# Editing a minibinder against a Spongiibacter G-D-S-L lipolytic protein

The target is a G-D-S-L lipolytic protein from Spongiibacter.

Target sequence: MIYPLSGILLGPVLLAQGRYVRGITPRLPEAAGPRSGQLGDSGQALRLLLVGDSAAAGVGVASQEEALLGQLVAGLAPLRPLHWRLLARSGDTSAQLLARLASESADAADAVVVSIGVNDVLAATGRGRWCNNITEIIRLLRERFAAKHIYFSALPPMHAFPALPQPLRWWLGLRARQLNTELRQLVEPLADCSYVQVPYTLHPAAIAEDGFHPGAAAYREWARYLVDEVGLGRGH

Starting binder: DDLIDLDDLTPAERKAFEFMEKVFKELAKLIKKGKMSKKEANAMFDYLFEPIMELPEDEWPEAIKEMDKALEEILKNR

Co-folded model of the target and the binder:
């Protein structure tokens, strides 16, 4: 007789690994500093809105200047006057972001950057619900925030994160792939939306100490790609 | 509550999950017997699954067959 794990199903193993990883992963704070601001003449300003979860909130670096928000501001300020606002919270799923966008005071936004989905993977949000939530987020951004263009950043390639143990890493990678496929299919046909997949090289200096979140170099490359390669802020 | 929702998988994804379960069980046996380290098992898992992840989903059943043969060779040599 040998069942080396005697009737173990992969489901319970993945749950145990998920709990273990959550238990040993340092909880890093969101980046400190202002979450809104302006530079230059307000009458001609590009109105930038960044929304999402912990990555949008700058987990992984000490200040918003080093995070995606600050790096976007630094890249755009030489091009034109800016108003910017960050609406992000660590742990948010797409459903929680949707609820936040429905309840927050709304100002007009020309360009919106959305970074969401890792917590949907962790919460096992179904593909249908993910699509419905993204559709409703687009509707709210159009209607309440008068968004002119919405840029969705793809979920990171979780199957390539060596800090995650197998088989959990492959499972999370599969789920992230599923959500990215649905996201791309939803938004690429829309003239006012873009699906953005930043071509990162993952290496240790680019990742924060928790092994998951971007460090300063990764945030800088993310912002550079949005501004220089995607053209965020042009044509508005 | 559930990290895992198997009902949300396509047939090809379910076959991949079942193969992942088989691989996990077999490599766990080798670790328990002292024939493979955890580091080696992670590398072997990557070896078996990276080709599948890089393919369109409709090619997964055939890729899984190829990787199952690779698994059998690994087990035979241990």

All structures and outcomes here are computed predictions, and none has been confirmed by experiment.

## Round 1: E13D/F17H/M20Y

E13D/F17H/M20Y brings a large predicted loss, so the starting binder remains the working design. The binder's Glu13 originally forms a salt bridge with target Arg127, while its neighbours on helix 1, Phe17 and Met20, lie against target Leu10 and Trp171. The edited binder cannot be placed reliably. A shorter acid and more polar rings may suit these partners poorly, but their effects cannot be separated.

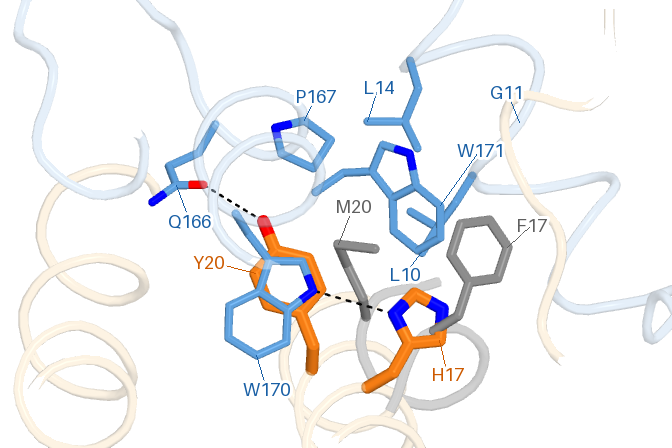
M20Y and F17H near target Leu10, Trp170 and Trp171, with old side chains in gray, new ones in orange and target residues in blue. These views use one predicted model apiece and draw its polar contacts as dashes; the text counts only contacts that most of the models share.

## Round 2: F17Y/E21A

F17Y/E21A outperforms the working design in silico, and both edits are carried forward. Binder Tyr17 keeps the ring contacts with target Leu10 and Trp171 and adds hydrogen bonds to the backbone of Gly7 and Gly11. Binder Ala21 touches target Ser6 and Leu10, removing a charge from beside that leucine. Either change could help.

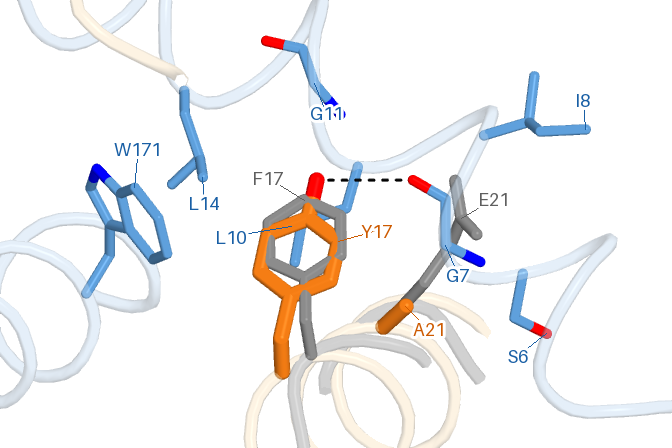
F17Y and E21A with target Ser6, Gly7, Leu10, Gly11 and Trp171.

## Round 3: L3Y/F45K

With L3Y/F45K, predicted binding is much weaker. Binder Leu3 contacts target Leu15 and Leu122 and hydrogen-bonds through its backbone to Trp171, whereas tyrosine only grazes Leu15. On binder helix 2, Lys45 keeps target Gln166 but loses the phenylalanine's contacts with Pro167 and Trp170. Both edits seem to sacrifice nonpolar packing.

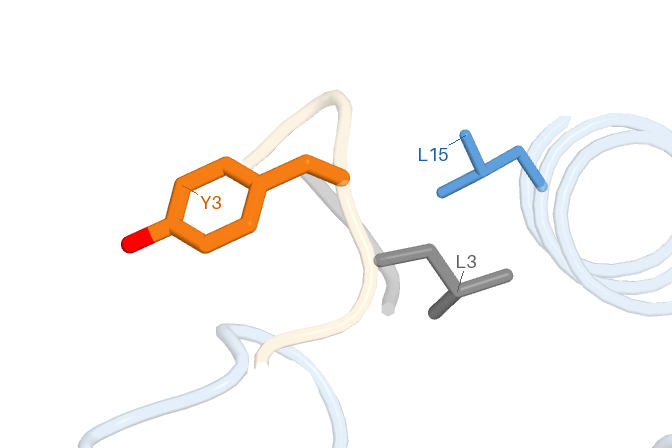
L3Y beside target Leu15, with the old binder overlaid on the new pose.

## Round 4: L3I/Y17S/I52F

L3I/Y17S/I52F gives a poorer predicted binder. Binder Ser17 touches target Leu5 but gives up the tyrosine's hydrogen bonds and its packing against Leu10 and Trp171. The binder's Ile3 and Phe52 make only glancing contacts, which probably cannot make up for the missing ring.

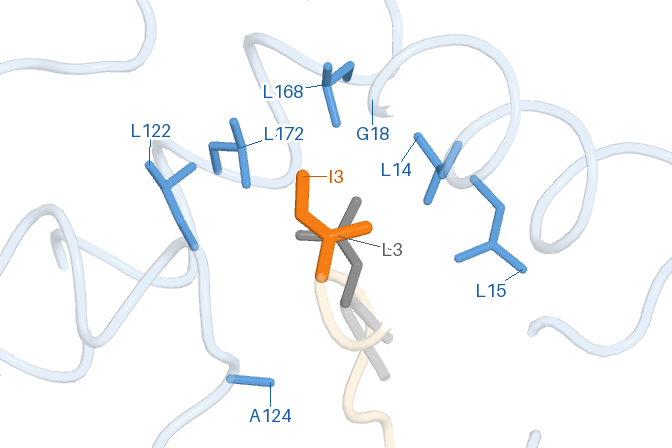
L3I among target Leu14, Leu15, Leu122 and Leu168.

## Round 5: D8N/N42S

D8N/N42S underperforms in silico. Asp8, in the binder's opening loop, forms a salt bridge with target Arg175 and hydrogen bonds with Arg127. Neutral asparagine loses these, suggesting that the charge matters. Binder residue 42 changes partners too, leaving target Gln166 for a hydrogen bond to Arg169.

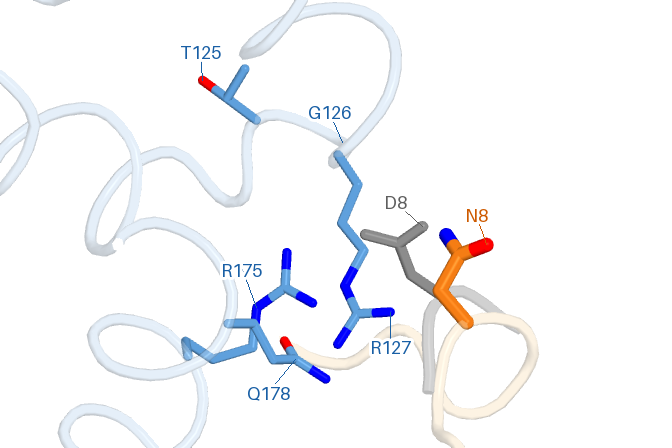
D8N beside target Arg127, Arg175 and Gln178.

## Round 6: I4S/D8Y

The I4S/D8Y variant is expected to be a much weaker binder. Binder Ile4 rests on target Leu14, Leu15 and Trp171, while serine finds no lasting partner. Binder Tyr8 still touches target Arg127 but lacks the aspartate's salt bridge and hydrogen bonds. The binder shifts position, plausibly because its loop loses both hydrophobic and charged anchors.

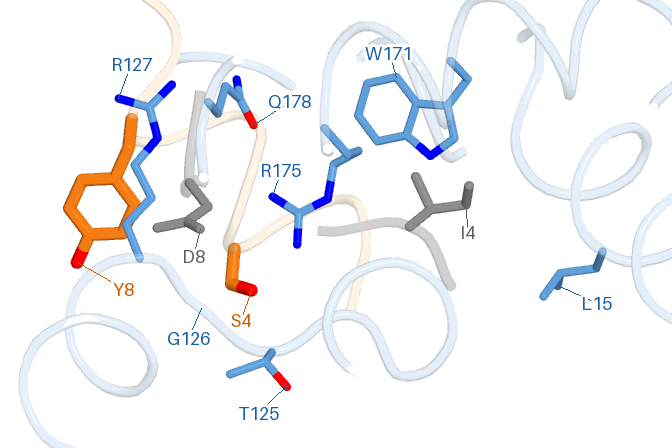
D8Y and I4S with target Leu15, Arg127, Trp171 and Arg175.

## Round 7: F45Q/E50V/L55E

F45Q/E50V/L55E produces a predicted loss. Like lysine before it, binder Gln45 retains only target Gln166, and binder Val50 loses touch with target Trp170. The hydrogen bond from binder residue 55 to target Arg177 survives, as it uses the binder's backbone. Thinner coverage of target Pro167 and Trp170 may explain the result.

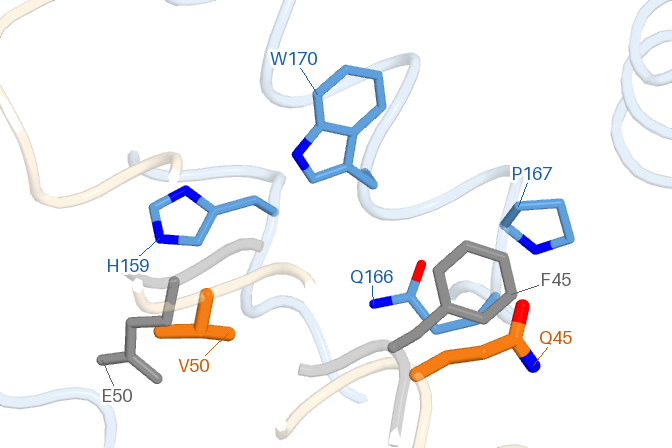
F45Q and E50V near target His159, Gln166, Pro167 and Trp170.

## Round 8: I4Y/E13K

Predicted binding is far weaker after I4Y/E13K. No dependable arrangement of the complex emerges, so only the old contacts offer clues. Binder Lys13 would put a positive charge where glutamate pairs with target Arg127, and binder Tyr4 may be too bulky for the space beside target Leu14 and Trp171.

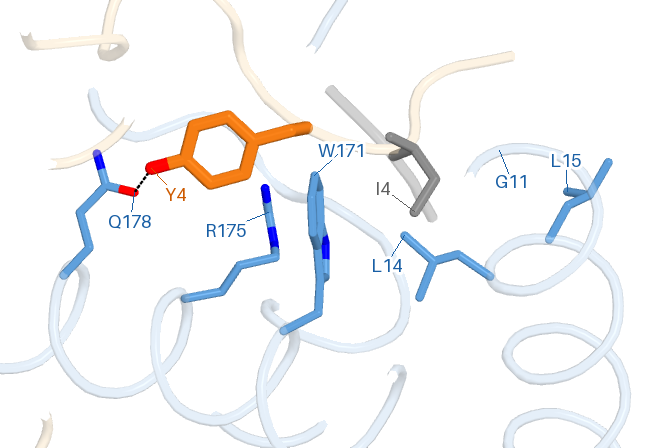
I4Y with target Leu14, Leu15 and Trp171.

## Round 9: Y17F/E50L

Y17F/E50L underperforms the working design in silico. Binder Phe17 preserves the ring's packing but has no hydroxyl to bond with the backbone of target Gly7 and Gly11. This supports a role for that hydroxyl without isolating it, because binder Leu50 also loses contact with target Trp170.

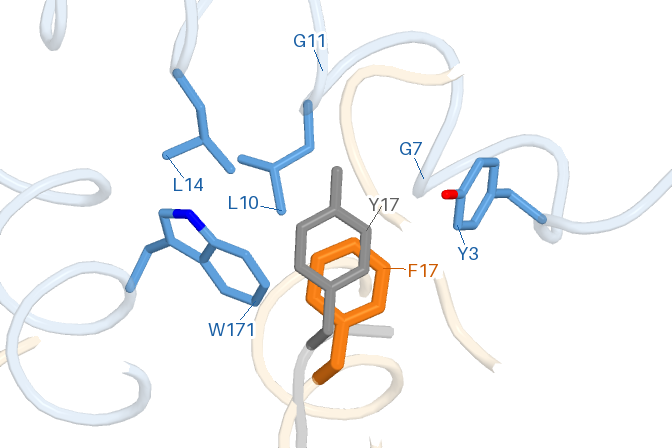
Y17F beside target Gly7, Leu10, Gly11 and Trp171.

## Round 10: L3F/E50M/M53F

L3F/E50M/M53F leaves predicted binding about the same, and the working design still carries only F17Y/E21A. Binder Phe3 spreads over target Leu14, Leu15, Leu168, Trp171 and Leu172, and binder Phe53 also reaches more surface. However, binder Met50 leaves target Trp170, and binder Tyr17 loses its bond to target Gly11. Gains and losses may cancel.

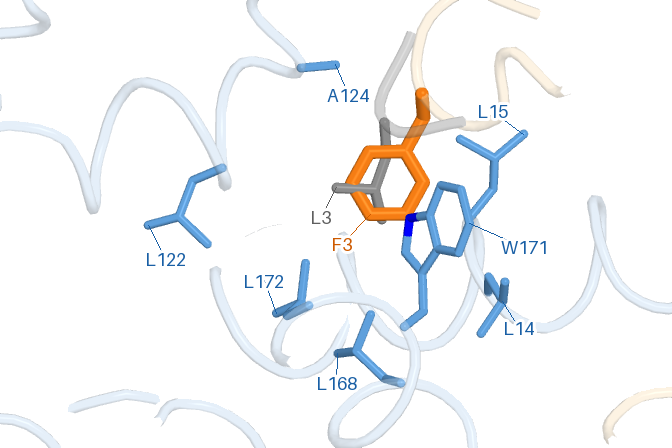
L3F among target Leu14, Leu15, Leu168, Trp171 and Leu172.

## Round 11: T10I/F24H/E57I

T10I/F24H/E57I is roughly neutral in silico and is not kept. Binder positions 10 and 57 only brush the target, before and after. Binder His24 gains hydrogen bonds to target Tyr3 and the backbone of Ile8 but lets go of Pro167. New hydrogen bonds need not pay off, perhaps because polar groups must shed water to form them.

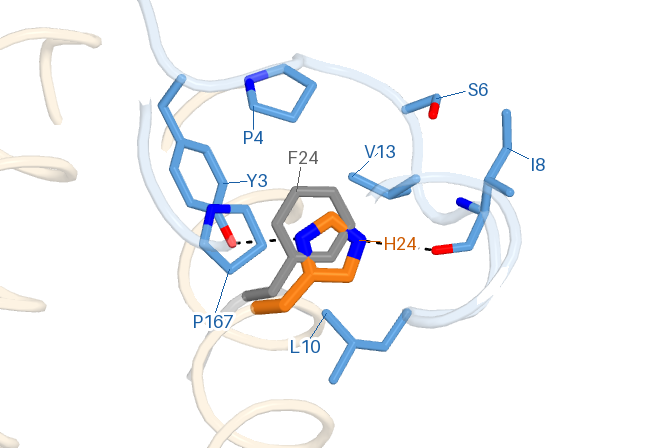
F24H with target Tyr3, Ile8, Leu10, Val13 and Pro167.

## Round 12: D8E/L9F/M53G

D8E/L9F/M53G makes a far poorer predicted binder. Binder Glu8 keeps its charge yet loses the salt bridge to target Arg175, so length may matter here too. Binder Gly53 has no side chain to replace methionine against target Trp170 and Arg177. Binder Phe9 stays on target Trp171 and adds Gln178, evidently without making up the difference.

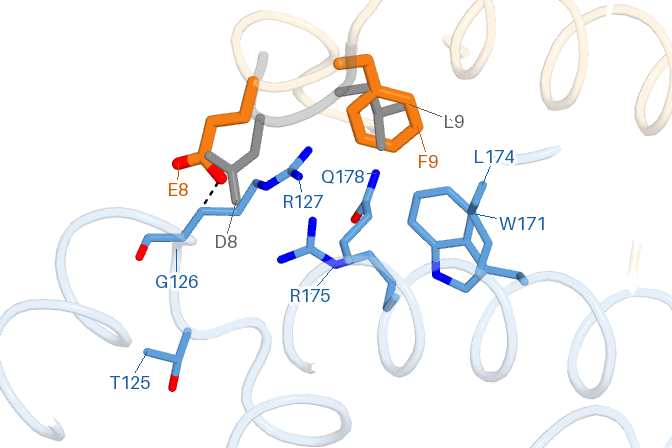
D8E and L9F near target Arg127, Trp171, Arg175 and Gln178.

## Round 13: L3F/I4V

L3F/I4V yields a predicted gain, and both edits join the working design. Binder Phe3 gives up target Leu122 and a backbone hydrogen bond but covers Leu14, Leu15, Leu168 and Trp171. The binder's smaller Val4 still meets target Leu14 and Trp171. The ring appears to suit this hydrophobic patch, although its different outcome in round 10 shows that the accompanying edits matter.

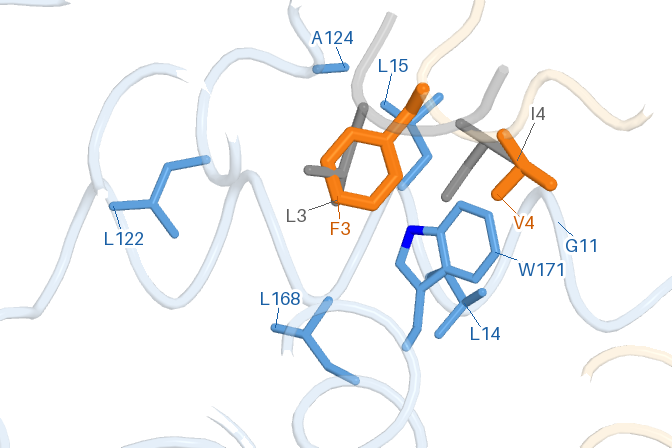
L3F and I4V with target Leu14, Leu15, Leu168 and Trp171.

## Round 14: L9V/D46I

A large predicted loss follows L9V/D46I. In the working design, binder Leu9 leans on target Trp171, while binder Asp46 hydrogen-bonds to target Gln166 and Trp170 and pairs with Arg169. The variant's placement is too uncertain to interpret, but an isoleucine side chain cannot make those polar links, and valine may fall short of the tryptophan.

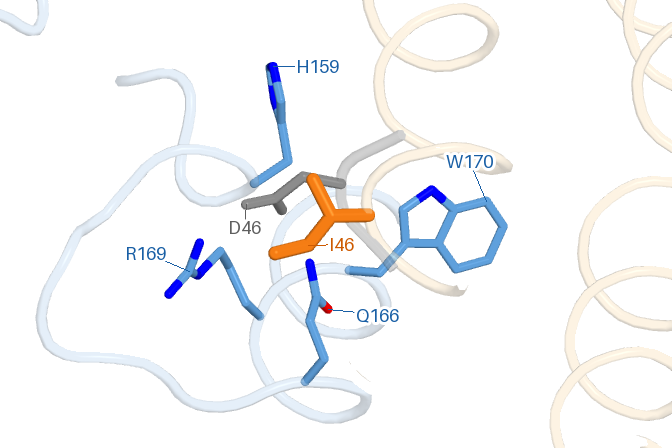
D46I near target Gln166, Arg169 and Trp170.

## Round 15: M20L/F24Y/A41Y

With M20L/F24Y/A41Y, predicted binding is stronger, and all three edits enter the working design. Binder Leu20 trades target Trp170 and Leu174 for Leu10 and Pro167 while keeping Trp171. Binder Tyr24 preserves its ring contacts and adds a hydrogen bond to the backbone of target Leu5. Where alanine has no consistent contact, binder Tyr41 reaches target Ile2 and bonds to the backbone of Gln166. As in round 2, tyrosines that combine packing with backbone bonding may be helping.

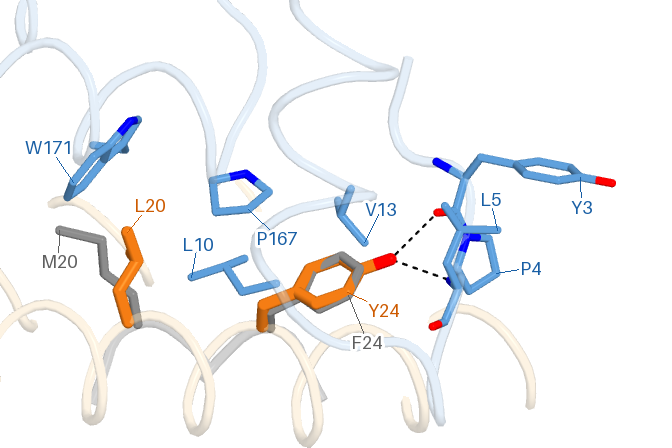
F24Y and M20L with target Leu5, Leu10, Val13, Pro167 and Trp171.

## Round 16: A21Q/M53F

The A21Q/M53F variant is expected to be a weaker binder. Binder Gln21 adds a hydrogen bond to the backbone of target Leu10, and binder Phe53 exchanges target Leu174 for His159, Gly173 and Arg177. Meanwhile the binder's Asp46 and Glu50 both lose hold of target Trp170, an indirect cost that may outweigh the additions.

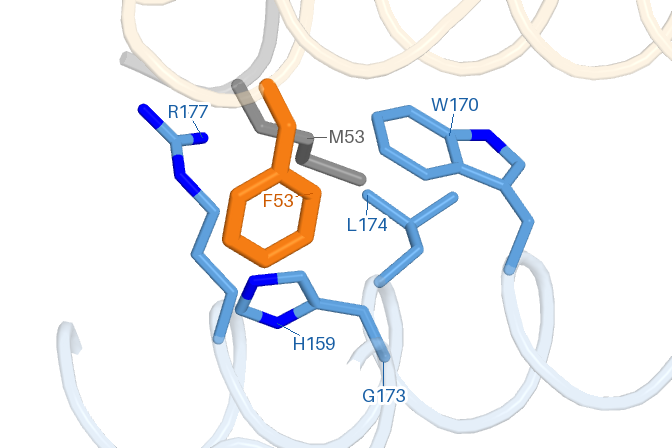
M53F among target His159, Trp170, Gly173, Leu174 and Arg177.

## Round 17: L20F/Y24V/K32M

L20F/Y24V/K32M underperforms in silico. Binder Phe20 adds contacts with target Leu14 and Trp170, but binder Val24 loses target Val13 and the bond to Leu5. Binder position 32 has no stable contact in either form. Removal of the tyrosine is a plausible cause, though crowding by the new ring could contribute.

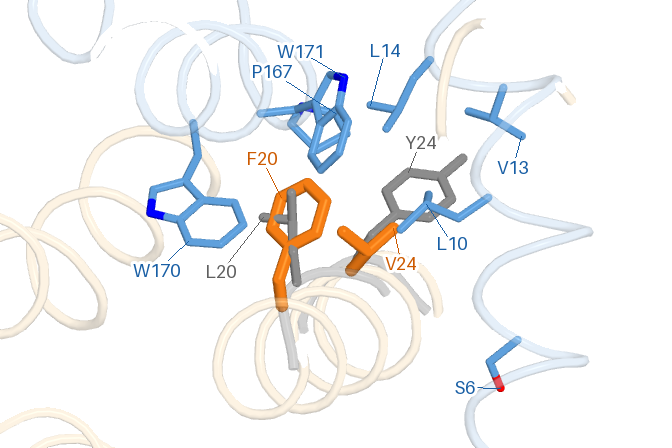
L20F and Y24V with target Leu10, Val13, Leu14, Pro167 and Trp170.

## The final design: L3F/I4V/F17Y/M20L/E21A/F24Y/A41Y

The working design from round 15 is the best overall, with far stronger predicted binding than the starting binder.

Final sequence: DDFVDLDDLTPAERKAYEFLAKVYKELAKLIKKGKMSKKEYNAMFDYLFEPIMELPEDEWPEAIKEMDKALEEILKNR

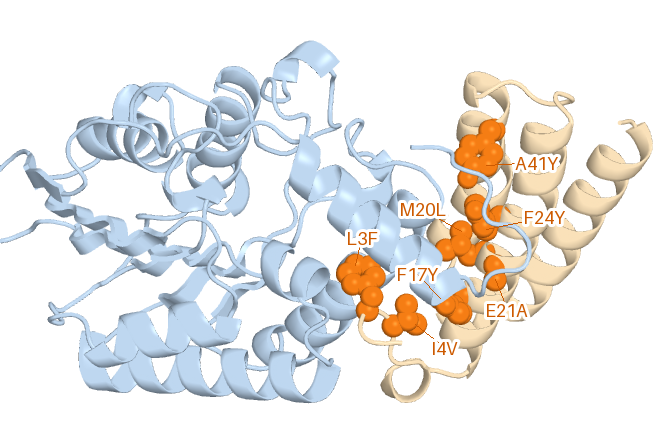
The whole final complex, with the target in pale blue, the binder in pale orange and side chains that differ from the start as orange spheres.

## What this target wants from a binder

The predictions favor hydrophobic cover over the target's Leu10, Leu14, Leu15, Pro167, Trp170 and Trp171. The binder supplies it through Phe3, Val4 and Leu9 in the opening loop, Leu20 and a small Ala21 on helix 1, and Phe45, Phe49 and Met53 on helix 2. Tyrosines are favored at binder positions 17, 24 and 41, where they both pack and hydrogen-bond to the target's backbone.

Around this core, the favored designs keep their acids: binder Asp8 by target Arg175, binder Glu13 by target Arg127, and binder Asp46 and Glu50 by target Trp170.

The predictions argue against replacing those acids, even with close relatives, against polar side chains at binder positions 4 and 45, and against shrinking positions 17, 24 or 53. Extra contacts alone do not ensure a predicted gain. Because every round combines edits, each of these preferences for a single position is an inference.